# An antibody Fv against a bacterial glyoxalase-like protein

The surface this antibody covers is a patch of beta strands and adjoining loops, where aromatic and aliphatic side chains lie among charged ones. It belongs to a bacterial glyoxalase-like domain-containing protein.

Target sequence: MPTHNQIDLVEFPVADDRGLRGARAFYESAFDWTFTDYGEYLDTSDSGTVAGFNAVADDHRQTMPMVVIYVDDLEAARSRVTDAGGTVLHDIYAFPGGRRFHFADPAGNELAVWSA

Starting Fv: VH: EVQLVESGAEVKKPGSSVKVSCKASGDTFSTYLISWVRQAPGQGLEWMGGIIAILGETNYAQKFQGRVTITADESTSTAYMELSSLRSEDTAVYYCARAKLYVEHRQVYPRGMDVWGQGTTVTVSS VL: QSALTQPASVSGSLGQSVTISCTGSSSDIGGYIFVSWYQQHPGKAPNLMIYDTNRASGVSNRFSGSKSGNTASLTISGLQAEDEADYYCSSYTSDKKFVFGGGTKLTVL

Backbone model:
């Protein structure tokens, strides 16, 4: 069960299947990471921090590795982010199992926030 | 091009078992949900169960729990469905079908069944 | 007994639009559960038309899917003779099982 206000995973964007295979080979070779291959997504939970490599094309794709924070109340988190000086980049959208939004922090880093 | 090829038609007596195979062409068999769906004459589609090999996960429809066993052999890219204690109402066409996996936040959701086998007719008669 | 309820039949004239409904419990079709639609011509395997809100590869833009609450809908516009077939909805439920609707026979008049 993920924990409120904590980092849940790091998501790496990948353009296509060739990029996924290249990323797998790179991290296996450089850092001895192991992967579970779901086709368009690679998961690595053996690396110490949960990381996912996502090749699914959609309108919300980030351009850089992205920290994803879990919260209990997504709307409340969105309000707190904007009140604290963050900028919503992709407003709340749904996926199977939950919802999420993307924001830029004041330094310009893109992060996501999700809830079940 | 991905194809699913099923084993040939079977004629069985009540009380026996049938095992249908489903061979996939392609290099990522384990990254799909492989399902078995049957259709009795003049009836609708009925999901029996499925297997996701990379998760080691097998799920069955409650109606078939205890009578159906679904397995996969990754080395041959072949899934199997065995149905035991056959009855005349088990007469049907048995399809295998695959679905791609959608993953979000480490949760796995099969999408629609986009490739289907040709169907295997199983006739149960005395 | 199907977990998803579809009308047994629908009909429409050439060039018209029809909508086929698919309704179930919140655990079977509610929230953001993926819903798929299949077309089946007599003697053939089912063919995926819609997964979630997307058309499958090669499927005409005359076919569209939508979902609101516990009801999914398949809309076929510009009806053609070859659209006459059986149509099934399906979902992957919260308990990790697929369910099918009972099927709808589409007759093109």
């Amino acid at each position: 069960m993920p924990t409120h206000n904590q980092i849940d995973l790091v998501e790496f964007p990948v353009a296509d299947d060739r990029g996924l295979r290249g990323a797998r080979a790179f991290y296996e070779s450089a850092f001895d990471w192991t992967f579970t291959d779901y086709g368009e997504y690679l998961d690595t939970s053996d690396s110490g921090t949960v990381a996912g490599f996502n090749a699914v094309a959609d309108d919300h794709r980030q351009t850089m590795p992205m920290v994803v924070i879990y919260v209990d109340d997504l709307e409340a988190a969105r309000s707190r982010v904007t009140d604290a000086g963050g900028t919503v980049l992709h407003d709340i959208y749904a996926f199977p199992g939950g919802r999420r939004f993307h924001f830029a922090d004041p330094a310009g880093n893109e992060l996501a926030v999700w809830s079940a | 091009e991905v194809q699913l090829v099923e084993s040939g038609a079977e004629v069985k007596k009540p009380g026996s078992s049938v095992k249908v195979s489903c061979k996939a062409s392609g290099d990522t068999f384990s990254t799909y949900l492989i399902s078995w769906v049957r259709q009795a004459p003049g009836q609708g589609l009925e999901w029996m169960g499925g297997i996701i090999a990379i998760l080691g996960e097998t799920n069955y429809a409650q109606k078939f729990q205890g009578r159906v066993t679904i397995t996969a052999d990754e080395s041959t890219s072949t899934a199997y469905m065995e149905l035991s204690s056959l009855r005349s109402e088990d007469t049907a066409v048995y399809y295998c079908a695959r679905a791609k996996l959608y993953v979000e936040h480490r949760q796995v959701y099969p999408r629609g069944m986009d490739v289907w086998g040709q169907g295997t007719t199983v006739t149960v008669s005395s | 007994q199907s977990a998803l309820t579809q009308p047994a039949s629908v009909s429409g004239s050439l060039g018209q639009s029809v909508t086929i409904s698919c309704t179930g419990s919140s655990s079977d079709i509610g929230g953001y559960i993926f819903v798929s639609w299949y077309q089946q011509h007599p003697g053939k395997a089912p063919n995926l038309m819609i997964y979630d809100t997307n058309r499958a590869s090669g499927v005409s833009n005359r076919f569209s899917g939508s979902k609101s609450g516990n009801t999914a809908s398949l809309t076929i516009s510009g009806l053609q003779a070859e659209d006459e077939a059986d149509y099934y909805c399906s979902s992957y439920t919260s308990d990790k099982k697929f369910v099918f609707g009972g099927g709808t026979k589409l007759t093109v008049l």

All structures and effects described here come from computation, not experiment. Binder residues are labelled HC (heavy chain) or LC (light chain), and unlabelled residues are the target's. Numbering is sequential along each chain. Each candidate is built on the baseline, the best design so far.

## The Tyr38 loop and the periphery

Bearing HC T31V/L101Y, the binder is predicted to bind far less strongly. In the baseline, HC Thr31 of CDR-H1 rests against Asp37, Tyr38 and Gly39, while HC Leu101 of CDR-H3 just grazes Tyr38. The candidate cannot be placed reliably on the target, and neither swap can be blamed alone. Both are dropped.

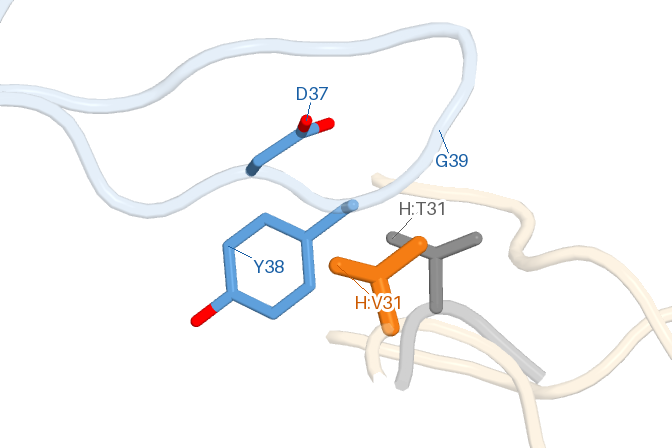
HC T31V beside Asp37, Tyr38 and Gly39, with the old side chain gray, the new one orange and target residues blue. Here and below, any dashes link polar atoms that lie close in one sampled model; the text goes by what most predictions agree on, which may be fewer bonds.

Incorporating HC T28S/G112I is expected to leave affinity about the same. Neither position, in CDR-H1 and CDR-H3 respectively, holds a lasting contact before or after. Elsewhere, HC His105 gains hydrogen bonds to Asp8 and Trp114, while HC Tyr102 leaves Phe95 and Pro96 for Val56. The baseline stands.

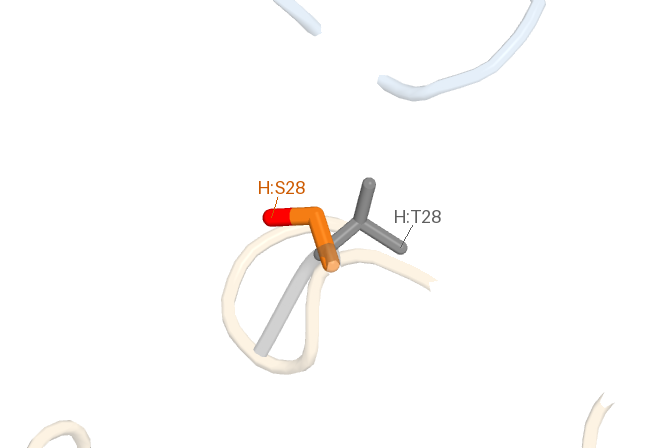
HC T28S, with no target residue near enough to draw.

## CDR-H3 between the strands and loops

What HC H105P/Q107H does, basically, is leave predicted binding as it was. HC His105 lies against Leu9, Val68, Phe95 and Trp114 and hydrogen-bonds to Arg100. Proline keeps much of that packing but loses the bond, while the new HC His107 reaches Gly97 and Trp114, where glutamine had no stable contact. Gain may offset loss, and neither swap is kept.

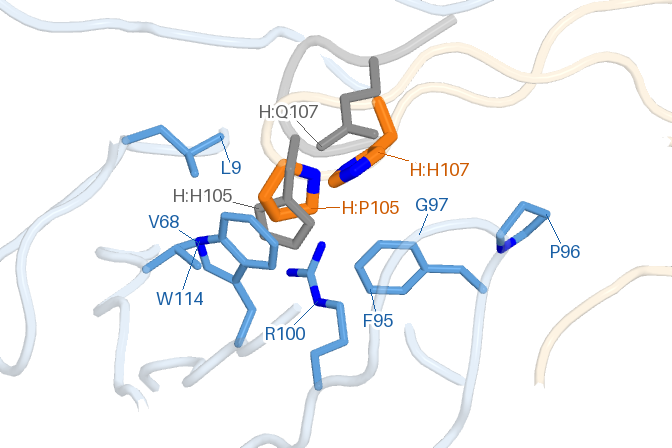
HC H105P/Q107H among Leu9, Phe95, Gly97, Arg100 and Trp114.

Following HC H105L, the binder is expected to bind far less tightly. No dependable bound arrangement emerges, so histidine stays. Leucine might seem suited to these hydrophobic neighbours, but its side chain cannot hydrogen-bond to Arg100, and its branched shape may fit poorly where a flat ring sat.

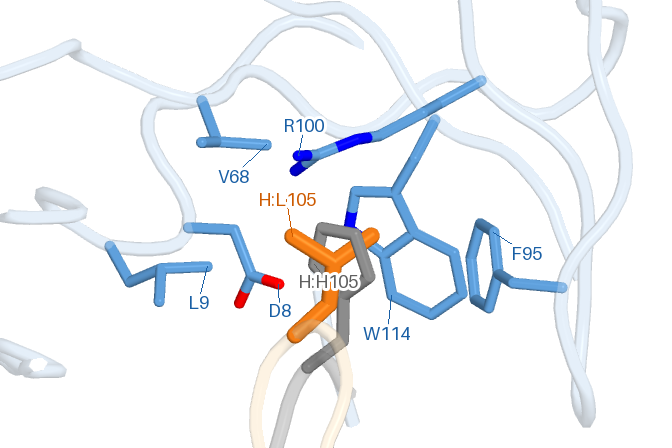
HC H105L near Leu9, Val68, Phe95, Arg100 and Trp114.

If the binder takes on HC L101E, its modelled engagement is severely impaired. The original leucine only brushes Tyr38, yet with glutamate the complex has no trustworthy geometry. So light a contact does not explain the loss; perhaps a charge here disturbs the shape of CDR-H3. Leucine remains.

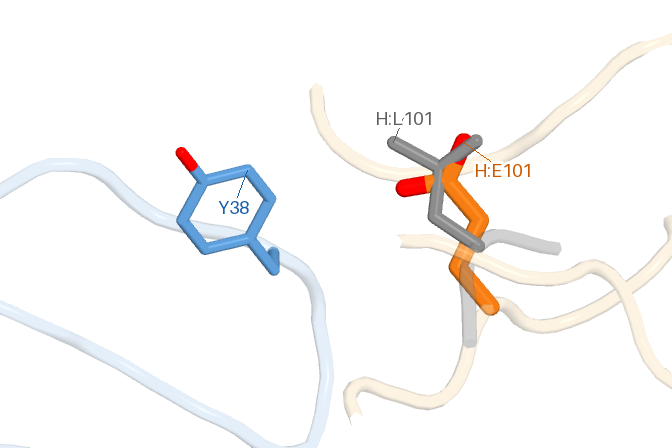
HC L101E next to Tyr38.

Bearing HC Y109V, the binder is predicted to bind less strongly. HC Tyr109 lies against Pro96, and aromatic rings generally pair well with proline. The shorter valine probably cannot supply that surface, although the candidate's placement is too uncertain to tell. The swap is discarded.

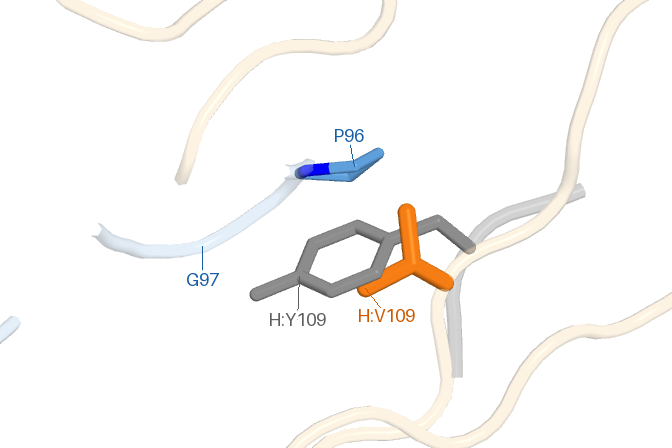
HC Y109V beside Pro96 and Gly97.

Incorporating HC Y102N boosts predicted affinity. Tyrosine contacts Phe95 and Pro96, whereas asparagine only skims Val56, and HC Glu104 now approaches the similarly charged Asp58. These contacts do not explain the gain, though a smaller residue may let the loop settle more comfortably. This candidate becomes the baseline.

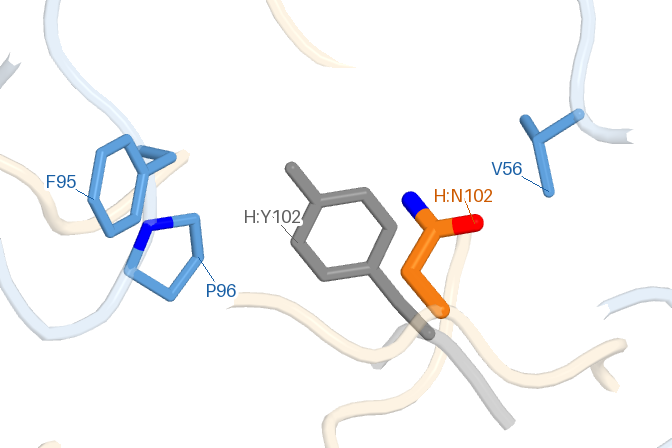
HC Y102N with Val56, Phe95 and Pro96.

What HC A53P/H105S does is strengthen computed binding. Serine keeps histidine's hydrogen bond to Arg100 and its contact with Trp114, while giving up Leu9 and Phe95. HC position 53, in CDR-H2, makes no lasting contact as either residue, but neighbouring HC Ile54 gains Thr36. HC Glu104 also gains a hydrogen bond to Tyr93 and escapes the like charge of Glu11. A compact polar side chain and a stiffer CDR-H2 could each help, and the two swaps go forward together.

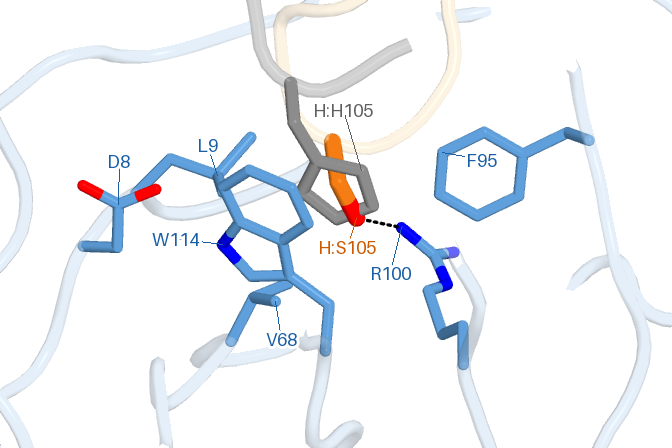
HC H105S among Leu9, Phe95, Arg100 and Trp114.

## The flanks at Tyr38 and Pro96

Following HC T31V alone, the binder should bind about as tightly as the baseline, by prediction. Valine keeps threonine's contact with Tyr38 and adds Gly39, so the hydroxyl seems dispensable. This points to HC L101Y as the likelier problem in the first candidate, although the background has since changed. Threonine stays.

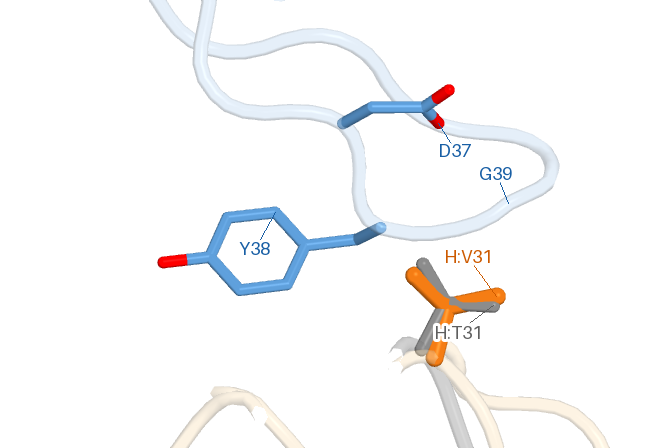
HC T31V against Asp37, Tyr38 and Gly39.

If the binder takes on HC L101I/Y109T, its engagement is predicted to suffer greatly. Isoleucine meets Tyr38 more fully than leucine does, but threonine touches only Pro96 where tyrosine also covers Phe95. LC Ile33 loses Ala94, Phe95 and Pro96 as well. Loss of the aromatic ring would fit the earlier valine result, but the swaps are not separated here. Neither is retained.

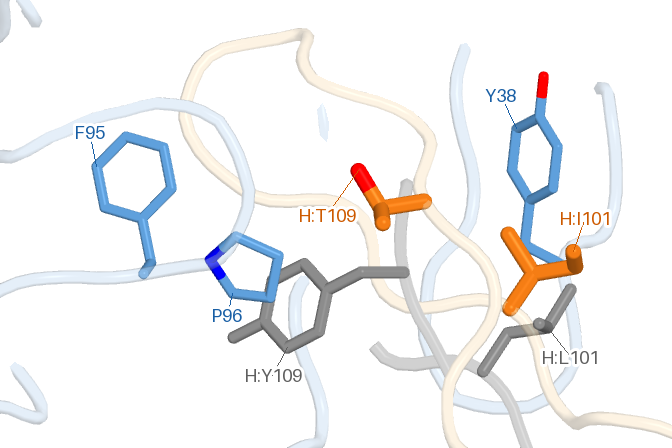
HC L101I/Y109T with Tyr38, Phe95 and Pro96.

## Around Asp8 and Arg100

Bearing HC R106W/LC F34W, the binder is expected to bind less strongly. HC Arg106 forms a salt bridge with Asp8 and leans on Leu9 and Val50. Tryptophan keeps Val50 and hydrogen-bonds to Asp8, but offers no opposite charge. In CDR-L1, LC Trp34 retains Pro96 and loses phenylalanine's contact with Phe95. Either change could be costly, and the baseline holds.

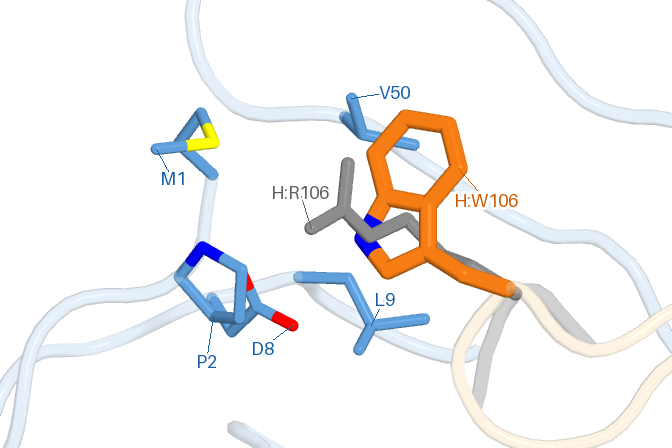
HC R106W near Asp8, Leu9 and Val50.

Incorporating HC E104Y reduces predicted affinity. Glutamate makes a salt bridge with Arg100 and a hydrogen bond to Tyr93. Tyrosine gives up both, bonding to Asp58 and lying against Tyr93, Phe95 and Arg100. LC Ile33 meanwhile loses its hold on Ala94 through Pro96, suggesting that the bulky ring shifts the wider fit. The swap is set aside.

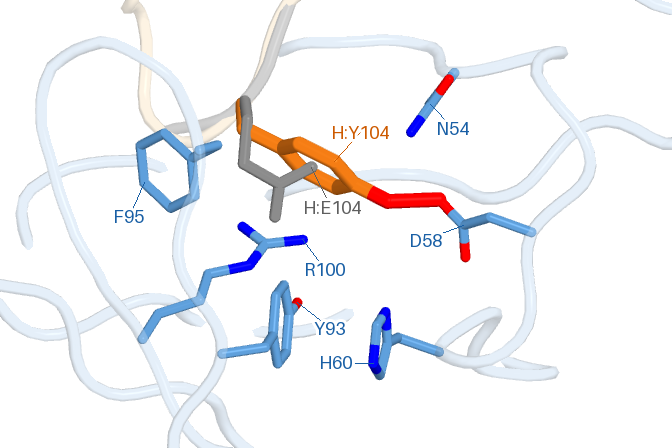
HC E104Y among Asp58, Tyr93, Phe95 and Arg100.

What HC L33A/E104L does, in the model, is boost binding. Leucine also gives up glutamate's salt bridge and hydrogen bond, and contacts only Phe95, which HC Ser105 now touches too. A moderately sized, uncharged side chain may suit a spot with an aromatic ring beside it and the acidic Glu11 and Asp58 nearby. HC position 33, in CDR-H1, has no stable target contact either way, but could act indirectly. Both swaps join the baseline.

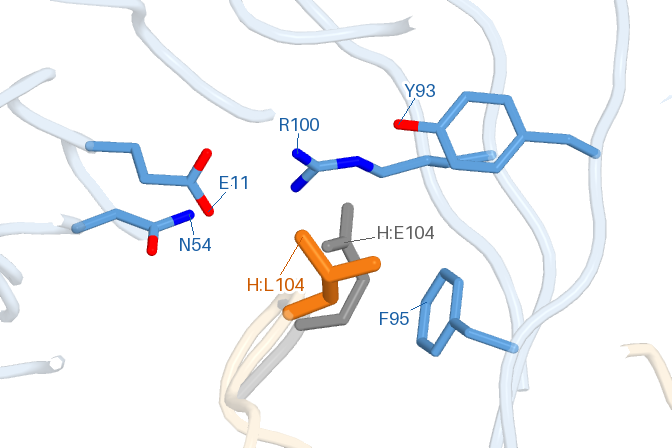
HC E104L near Glu11, Tyr93, Phe95 and Arg100.

Following HC S105P/Y109F, the binder is predicted to bind far less tightly. Proline nestles against Leu9, Phe95, Arg100 and Trp114 but lacks serine's hydrogen bond to Arg100. Phenylalanine keeps tyrosine's contacts with Phe95 and Pro96. The lost bond is a plausible cause, yet proline was tolerated earlier alongside HC Q107H, so context or the missing tyrosine hydroxyl may matter. Both swaps are dropped.

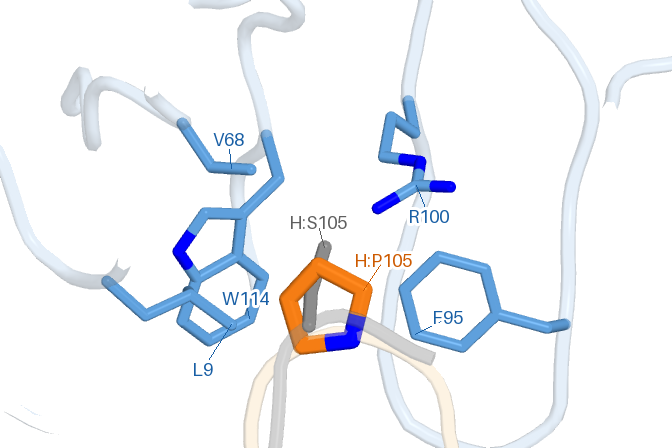
HC S105P among Leu9, Val68, Phe95, Arg100 and Trp114.

## The whole interface

The best design carries HC L33A/A53P/Y102N/E104L/H105S with an unchanged LC, and is predicted to bind far better than the starting Fv.

Final Fv: VH: EVQLVESGAEVKKPGSSVKVSCKASGDTFSTYAISWVRQAPGQGLEWMGGIIPILGETNYAQKFQGRVTITADESTSTAYMELSSLRSEDTAVYYCARAKLNVLSRQVYPRGMDVWGQGTTVTVSS VL: QSALTQPASVSGSLGQSVTISCTGSSSDIGGYIFVSWYQQHPGKAPNLMIYDTNRASGVSNRFSGSKSGNTASLTISGLQAEDEADYYCSSYTSDKKFVFGGGTKLTVL

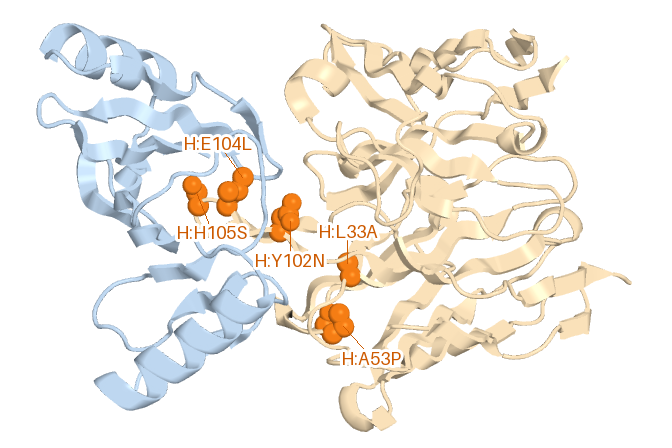
The final complex, with the target pale blue, the binder pale orange and side chains that differ from the start as orange spheres.

The predictions favor an interface carried by CDR-H3. On one flank, HC Val103 and HC Val108 cover Tyr38, helped by HC Thr31 and HC Ile54. On the other, the aromatic HC Tyr109, LC Phe34 and LC Tyr92 gather around Pro96. Positive side chains meet the target's acids: HC Arg106 pairs with Asp8, and HC Lys100 and HC Arg111 with Glu40.

In the centre, the models favor modest side chains: asparagine at HC 102, leucine against Phe95 at HC 104, and a small hydrogen-bond partner for Arg100 at HC 105, the last two supported only by paired swaps. They disfavor glutamate at HC 101, tyrosine at HC 104, leucine at HC 105 and small replacements for HC Tyr109. HC Leu101 is best left alone despite its slight contact, since every candidate that changes it is predicted to bind far more weakly.